Side-chain swaps in a minibinder against a phage helix-turn-helix protein

The starting design is a 93-residue helical minibinder set against a helix-turn-helix domain protein from unclassified Caudoviricetes. Every structure and outcome described here is computed, and none was measured at the bench.

Target sequence: MEGCQVSTTLSQCAKILRHLKEFGSITLFESIYECDCTRLSARIHDLRCRGIPIETEMIDTVNKHGKPIKYAKYRLEDKRVTGN

Starting binder sequence: DKEIKKLIKMLLPLIESILNPKKEDEDKYNKQMKIIYKMYMKIEKTASEKDEEIIQLIKEIMLLILQILDGQNYKENIENLREGIEELKAYLN

Predicted starting complex, target first:
Amino acid sequence: MEGCQVSTTLSQCAKILRHLKEFGSITLFESIYECDCTRLSARIHDLRCRGIPIETEMIDTVNKHGKPIKYAKYRLEDKRVTGN
Amino acid sequence: DKEIKKLIKMLLPLIESILNPKKEDEDKYNKQMKIIYKMYMKIEKTASEKDEEIIQLIKEIMLLILQILDGQNYKENIENLREGIEELKAYLN
């Protein structure tokens, strides 16, 4: 079973990481138009395999009709490695 | 106005095809979503202030689609997407 891929995926990972470092977080919207990536969660997994500390935050909100909307926001945490 | 509805009419079948995805590959979904995003940006750039409700609806639909394609199959997301599509169709009529 393969872990991280290094072909075209690497280019997307680099763009996503740059975005995370500049803005602190990324959603699927930014992933599409800035990084050409629809599978953001897969690229986040690849970045996590490289040791980059990324947390997933589920955003719960409502639209103007009162219906719930949920979406993922990924944010970059401190890169500190907390020893155990 | 009429250009926005024309763009939305072109956008709608792309959105509807995602409700019944043929699991071929990610490149197909990437291409489809990039087209949808380009059309959304053109719609938003063309829109006036009276079009803000349809712009918001399209934005919500795209967010739901992106989560579904990303493999986050929340049952609420699928039902909300279907309802959003019905609202979009009503706007065109």
């Amino acid at each position: 079973m393969e872990g991280c891929q290094v072909s075209t995926t690497l280019s997307q990972c680099a763009k996503i990481l740059r975005h995370l470092k500049e803005f602190g977080s990324i959603t699927l919207f930014e992933s599409i138009y800035e990084c050409d990536c629809t599978r953001l969660s897969a690229r986040i997994h690849d970045l996590r395999c490289r040791g980059i500390p990324i947390e997933t935050e589920m955003i719960d909100t409502v639209n103007k009709h009162g219906k719930p909307i949920k979406y993922a926001k990924y944010r970059l945490e401190d890169k500190r490695v907390t020893g155990n | 106005d009429k250009e926005i509805k024309k763009l939305i009419k072109m956008l709608l079948p792309l959105i509807e095809s995602i409700l019944n995805p043929k699991k071929e590959d990610e490149d197909k979904y990437n291409k489809q979503m990039k087209i949808i995003y380009k059309m959304y940006m053109k719609i938003e750039k063309t829109a006036s202030e009276k079009d803000e409700e349809i712009i918001q609806l399209i934005k919500e639909i795209m967010l739901l689609i992106l989560q579904i394609l990303d493999g986050q199959n929340y049952k609420e997301n699928i039902e909300n997407l279907r309802e959003g599509i019905e609202e979009l169709k009503a706007y065109l009529n």

The binder's second and third helices lay Met33, Tyr37, Leu63 and Leu66 across a hydrophobic patch formed by target Leu28, Phe29, Ile32, Tyr33 and Tyr71. Beside it, binder Asn30 and Asp70 hydrogen-bond to the target stretch from Thr38 to Ser41, while the fourth helix reaches target His65 and Lys67. Each variant is made from the incumbent, the best design so far, and compared with it.

The first variant swaps binder Tyr37 to Glu in the second helix, where the ring rests on target Phe29, Ile32 and Tyr33. This is predicted to be damaging. No reliable binding arrangement emerges, probably because a charged carboxylate is a poor cover for a hydrophobic surface.

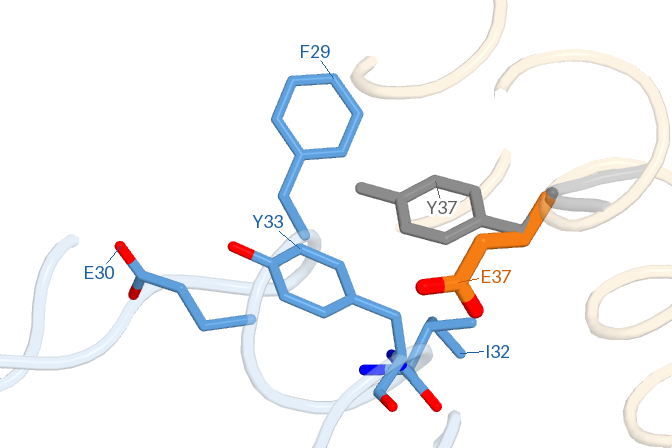
Tyr37 (gray) to Glu (orange), overlaid on the earlier pose, with target Phe29, Ile32 and Tyr33 in blue. These views use one predicted model apiece and draw its polar contacts as dashes; the description keeps to bonds found in a majority of the models.

In the fourth helix, Glu83 to Phe replaces a residue that forms a salt bridge with target Lys67. The swap is predicted to be tolerated, and the incumbent stays. Phenylalanine finds no lasting contact, which suggests that this bridge contributes little.

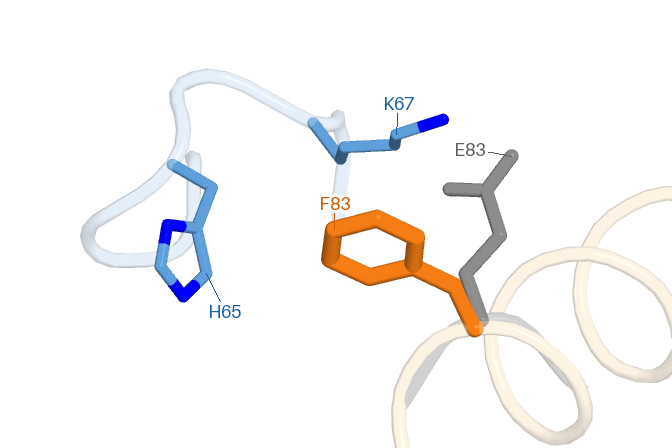
Glu83 to Phe, near target His65 and Lys67.

Binder Asn30, in the second helix, touches target Thr38 and hydrogen-bonds to its side chain and backbone. Asn30 to Asp is predicted to be advantageous, and this variant becomes the incumbent. Aspartate keeps those bonds, adds one to target Gln12 and touches target Asp36, although binder Asp70 loses its backbone bond to target Ser41. A similarly sized group that accepts hydrogen bonds more strongly seems to suit this polar site.

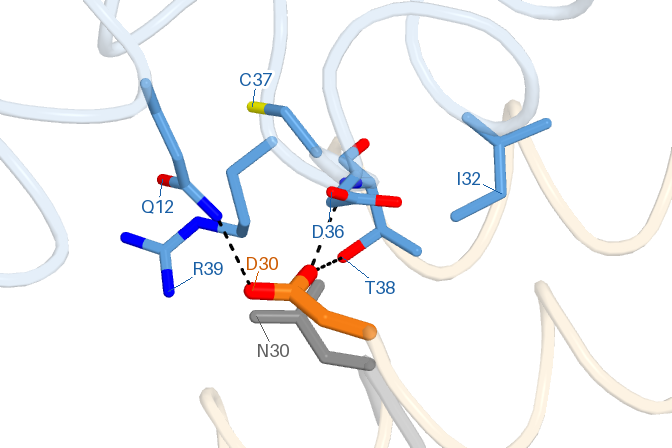
Asn30 to Asp, among target Gln12, Asp36 and Thr38.

Glu87 to Asp shortens a fourth-helix side chain that pairs with target Lys64 and hydrogen-bonds to target His65. The change is predicted to be damaging. Neither contact persists, so the charge apparently needs glutamate's extra reach.

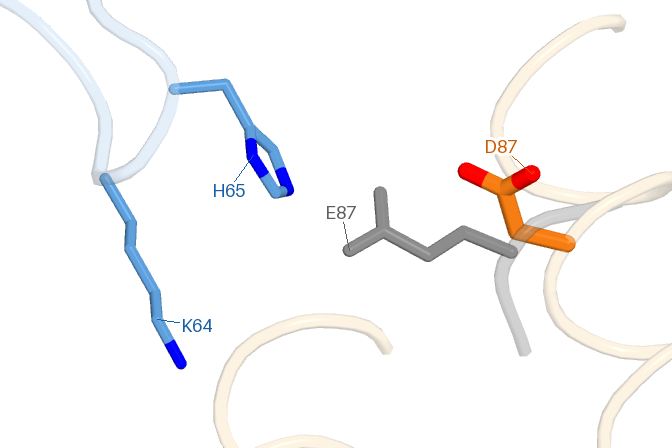
Glu87 to Asp, beside target Lys64 and His65.

On the same helix, Asn80 to Leu replaces a hydrogen-bond partner of target Lys67. The prediction is that this is damaging. Leucine settles against nothing on the target, so the binder seems to give up a polar contact for no return.

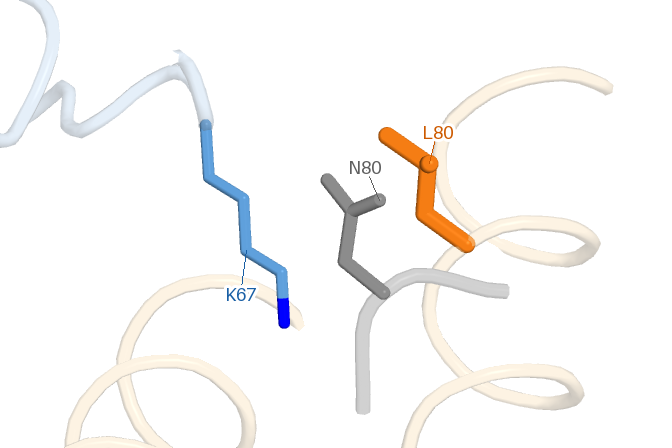
Asn80 to Leu, with target Lys67.

Asp30 to Trp alters the residue now bonded to target Gln12 and Thr38. It is predicted to be damaging. The indole lies against target Ile32, Thr38 and Arg39, but the hydrogen bonds vanish and binder Met33 leaves target Thr38. Bulk appears to be a poor substitute for a polar fit.

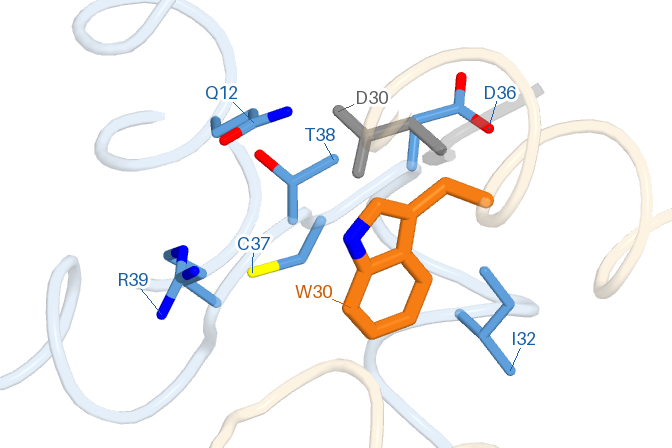
Asp30 to Trp, with target Gln12, Ile32, Thr38 and Arg39.

In the third helix, binder Gln67 hydrogen-bonds to the backbone of target Lys70. Gln67 to Leu is predicted to be strongly advantageous, and it joins Asp30 in the incumbent. Leucine nestles against target Leu28 and Tyr71, probably burying nonpolar surface worth more than the lost bond. Elsewhere, binder Glu53, Leu63 and Gln72 gain contacts with target Lys64, Ile69 and Ser41, respectively.

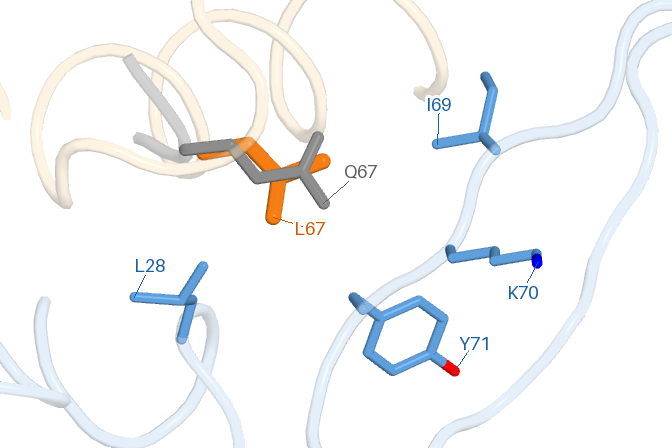
Gln67 to Leu, among target Leu28, Lys70 and Tyr71.

Met33 to His changes a second-helix residue lying against target Ile32 and Thr38. This variant is predicted to be severely damaging. Histidine touches the same partners, but neighboring binder Asp30 loses its bonds to target Gln12 and the Thr38 backbone. A rigid polar ring may disturb an arrangement that flexible methionine accommodates.

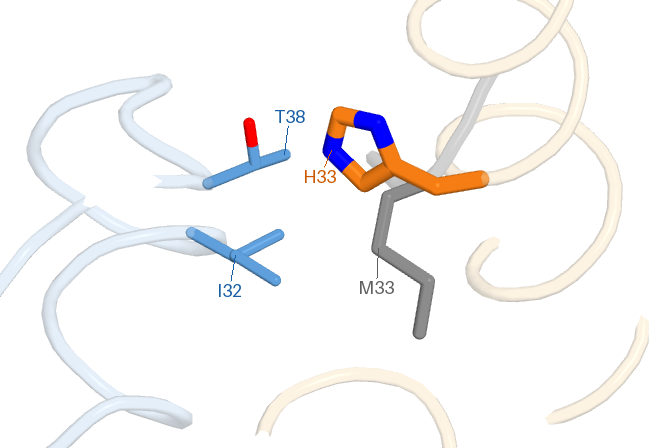
Met33 to His, beside target Ile32 and Thr38.

Leu67 to Pro replaces the side chain resting on target Leu28 and Tyr71. The predicted effect is very damaging, and the complex can no longer be modelled with confidence. Proline lacks the backbone hydrogen that a helix needs and probably distorts the third helix.

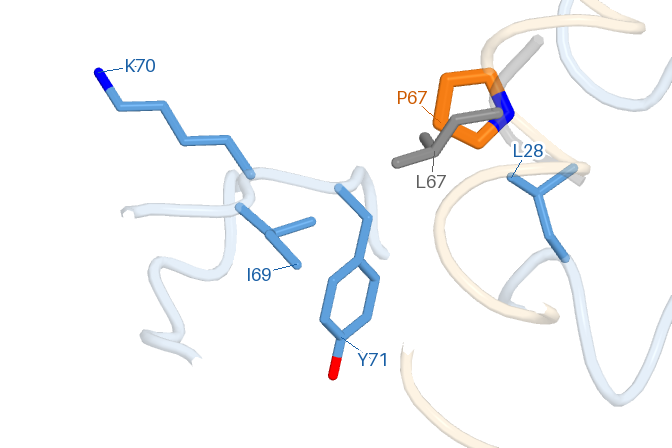
Leu67 to Pro, overlaid on the earlier pose, with target Leu28 and Tyr71.

One turn away, binder Leu63 fits among target Phe29, Ile69 and Tyr71. Leu63 to Phe is predicted to be strongly damaging. The ring keeps both aromatic partners but loses Ile69, and binder Glu53 parts from target Lys64. Contacts also shift around binder Asp70, suggesting that the larger side chain changes how the helix sits.

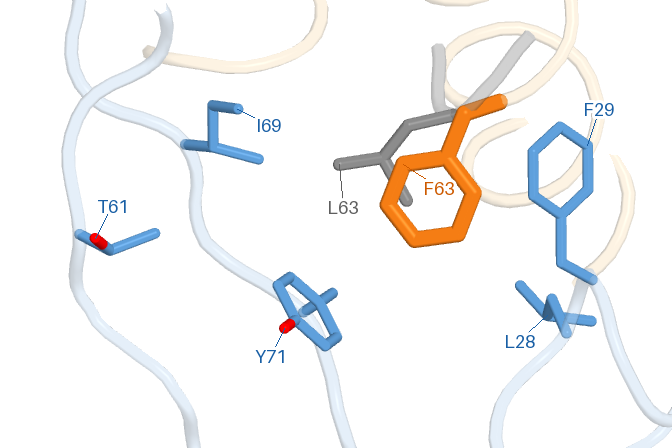
Leu63 to Phe, among target Phe29, Ile69 and Tyr71.

The next variant combines Leu63 to Lys, in that same hydrophobic cluster, with Glu83 to Leu, at the bridge to target Lys67. Together they are predicted to be severely damaging. The new lysine retains only target Phe29, and the new leucine merely grazes target Lys67. Charge in the cluster is the likelier cause, since losing the bridge was tolerated earlier, but neither swap was tried alone.

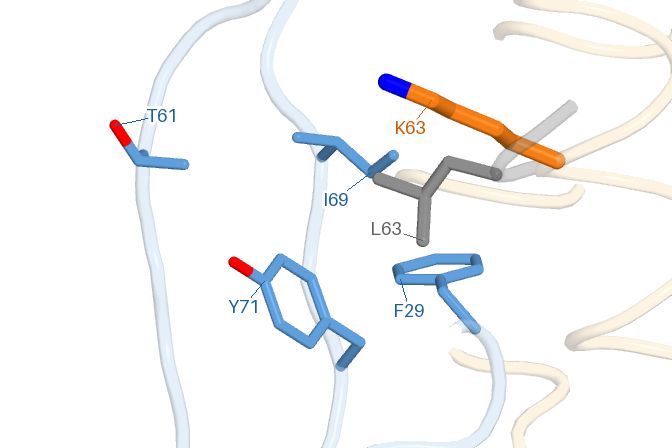
Leu63 to Lys, with target Phe29, Ile69 and Tyr71.

Tyr37 to His comes paired with Glu53 to Gln. The tyrosine covers target Phe29, Ile32 and Tyr33, while the third-helix glutamate pairs with target Lys64. The combination is predicted to be very damaging. Histidine reaches only Tyr33 and glutamine hardly meets Lys64, so reduced hydrophobic cover, the missing charge or both could be responsible.

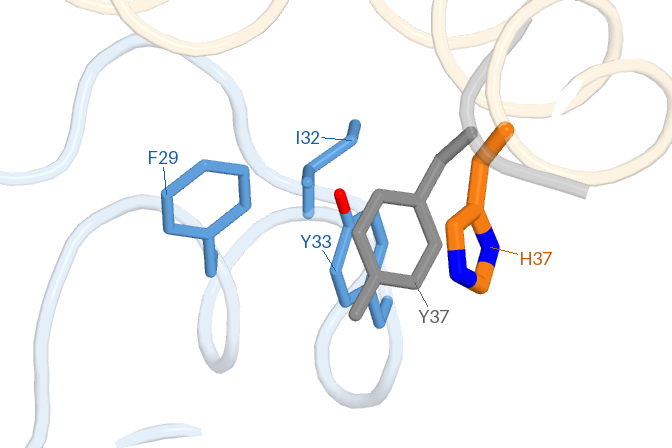
Tyr37 to His, facing target Phe29, Ile32 and Tyr33.

Another variant swaps Lys34 to Trp and Glu83 to Gln. Binder Lys34, in the second helix, touches target Ile32 and forms a salt bridge with target Asp36, while Glu83 bridges to target Lys67. A strongly damaging effect is predicted. Tryptophan only brushes Ile32 and Asp36, whereas glutamine still hydrogen-bonds to Lys67. Suspicion falls on the lost pairing with Asp36, though this variant cannot isolate it.

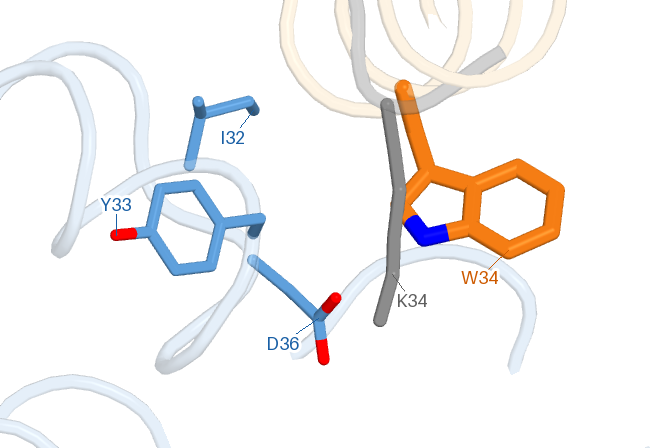
Lys34 to Trp, near target Ile32, Tyr33 and Asp36.

Glu60 to His and Asp70 to Ala both alter the third helix. Glu60 hydrogen-bonds to target Asn63 and touches target Ile69. Asp70 sits against target Leu28 and Arg39, bonding to the backbone of target Leu40 and Ser41 and to the serine hydroxyl. The pair is predicted to be severely damaging, leaving the binder's placement uncertain. Aspartate is well suited to the exposed backbone amides at the start of a helix, so alanine may remove an anchor, although the histidine could contribute.

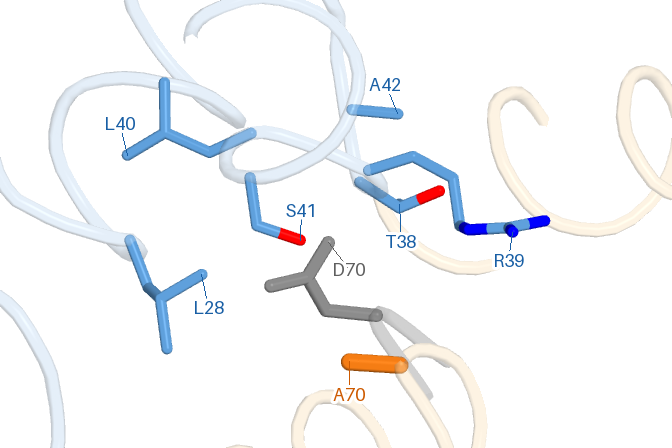
Asp70 to Ala, with target Leu28, Arg39, Leu40 and Ser41.

Tyr37 to Met with Asp70 to Thr changes both the ring over target Phe29, Ile32 and Tyr33 and the carboxylate at target Leu40 and Ser41. This is predicted to be very damaging. With no dependable structure, contacts cannot explain the result, but methionine lacks the ring's broad face and threonine the carboxylate's charge and reach.

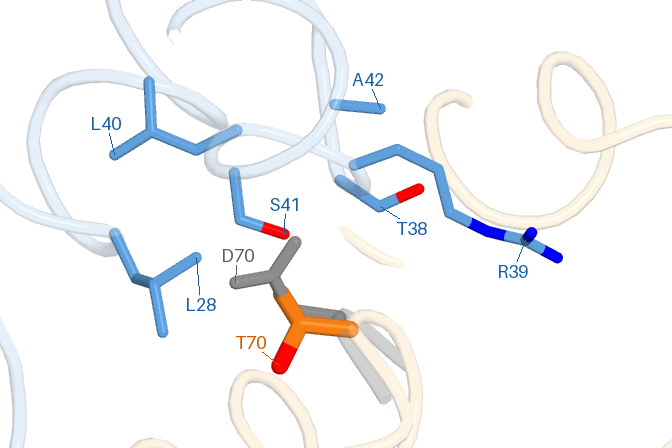
Asp70 to Thr, overlaid on the earlier pose, with target Arg39, Leu40 and Ser41.

Glu60 to Gln neutralizes the side chain that meets target Asn63 and Ile69. It is predicted to be tolerated and is not carried forward. Glutamine still touches Asn63 and bonds to the backbone of target Val62 and Lys64, so a negative charge seems unnecessary here.

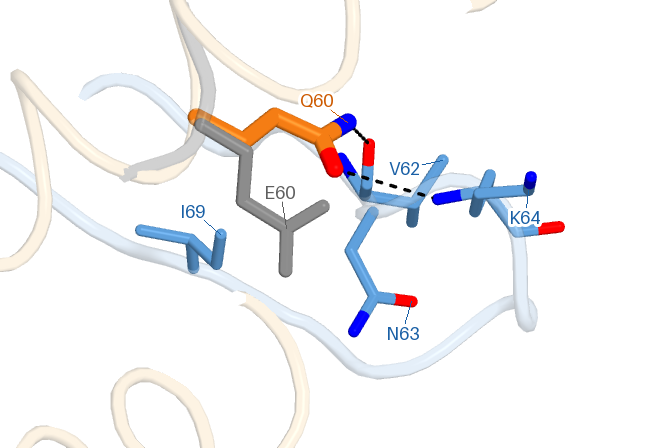
Glu60 to Gln, beside target Val62, Asn63, Lys64 and Ile69.

Leu66 to Trp, at a third-helix position against target Leu28, Phe29 and Ile32, is tried with Glu83 to Asp, at the bridge to target Lys67. The variant is predicted to be strongly damaging. Both new residues keep the old partners, so their own contacts do not explain this. Binder Asp30 and Gln72 lose contact with target Asp36 and Ser41, respectively, perhaps because the indole props the surfaces apart.

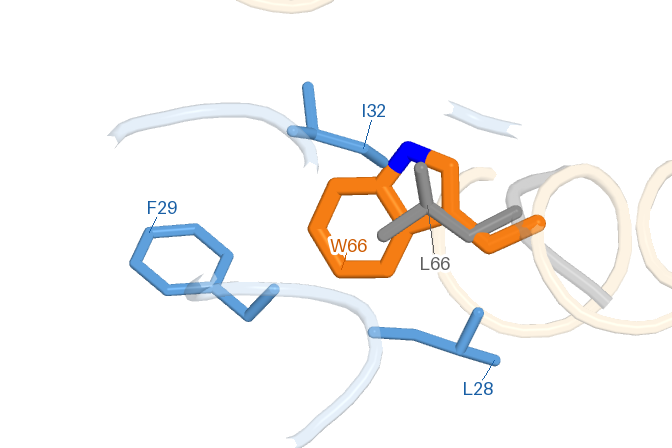
Leu66 to Trp, against target Leu28, Phe29 and Ile32.

Glu60 to Ile is combined with Asn80 to Leu. In the incumbent, Glu60 bonds to target Asn63 and touches target Ile69, while Asn80 now only skims target Lys67. The pair is predicted to be advantageous, and both swaps enter the incumbent. Ile60 rests on target Asn63 and Ile69, and Leu80 on target Lys67 and Ile69, suggesting a shared hydrophobic cover over Ile69. Leu80 alone was damaging in an earlier design, so its fit may depend on Ile60, on the intervening Leu67, or on both.

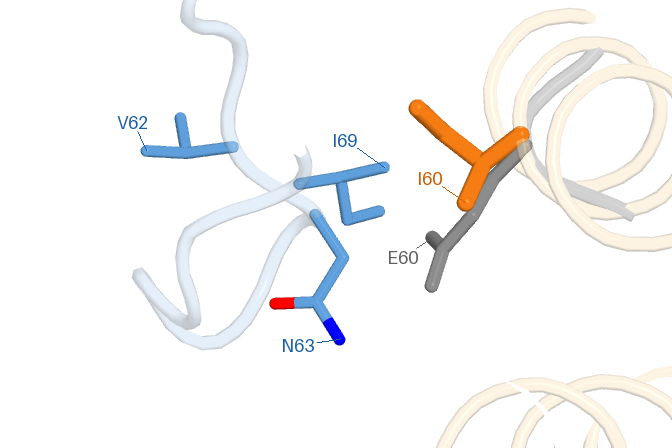
Glu60 to Ile, with target Val62, Asn63 and Ile69.

Leu66 to Tyr replaces the leucine seated on target Leu28, Phe29 and Ile32. The swap is predicted to be severely damaging. Tyrosine leaves Phe29 and extends to target Thr38 and Leu40, while binder Lys34 and Met41 lose contacts with target Tyr33. As the tryptophan variant also suggested, this space seems too tight for a large ring.

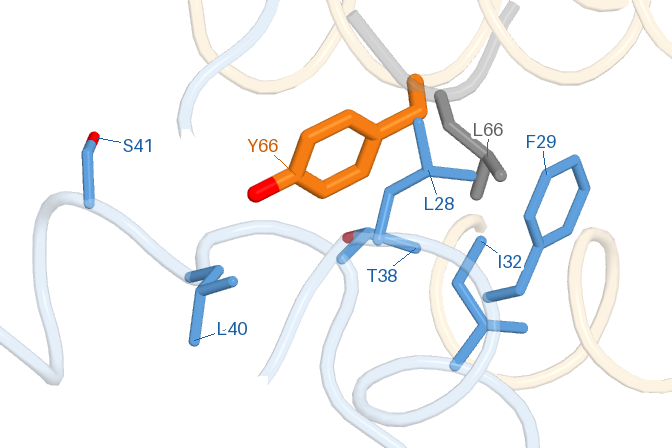
Leu66 to Tyr, among target Leu28, Phe29, Ile32, Thr38 and Leu40.

The best design overall carries Asn30 to Asp, Glu60 to Ile, Gln67 to Leu and Asn80 to Leu. Together these are predicted to be strongly advantageous relative to the start, and the interface is modelled with confidence.

Final binder sequence: DKEIKKLIKMLLPLIESILNPKKEDEDKYDKQMKIIYKMYMKIEKTASEKDEEIIQLIKIIMLLILLILDGQNYKENIELLREGIEELKAYLN

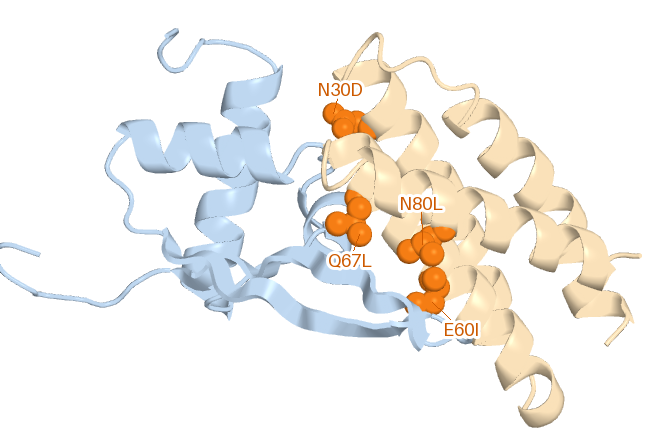
The final complex, with the target pale blue, the binder pale orange and the side chains that differ from the start as orange spheres.

Against this target, the predictions favor a closely fitted hydrophobic center. Binder leucines at 63, 66 and 67 cover target Leu28, Phe29, Ile32 and Tyr71, flanked by a flexible methionine at 33 and a broad tyrosine ring at 37. Aliphatic side chains at binder positions 60 and 80, introduced together, extend that surface over target Ile69.

Around the center, they favor polar groups of the proper length: binder Asp30 for target Gln12 and Thr38, and binder Glu87 for target Lys64 and His65. Binder Asp70 at target Leu40 and Ser41, and binder Lys34 at target Asp36, also look worth keeping, though that evidence comes from paired swaps. The salt bridge from binder position 83 appears dispensable. The predictions argue against large rings at binder positions 30, 63 and 66, histidine at 33, proline at 67, and charge at 37 or, probably, at 63.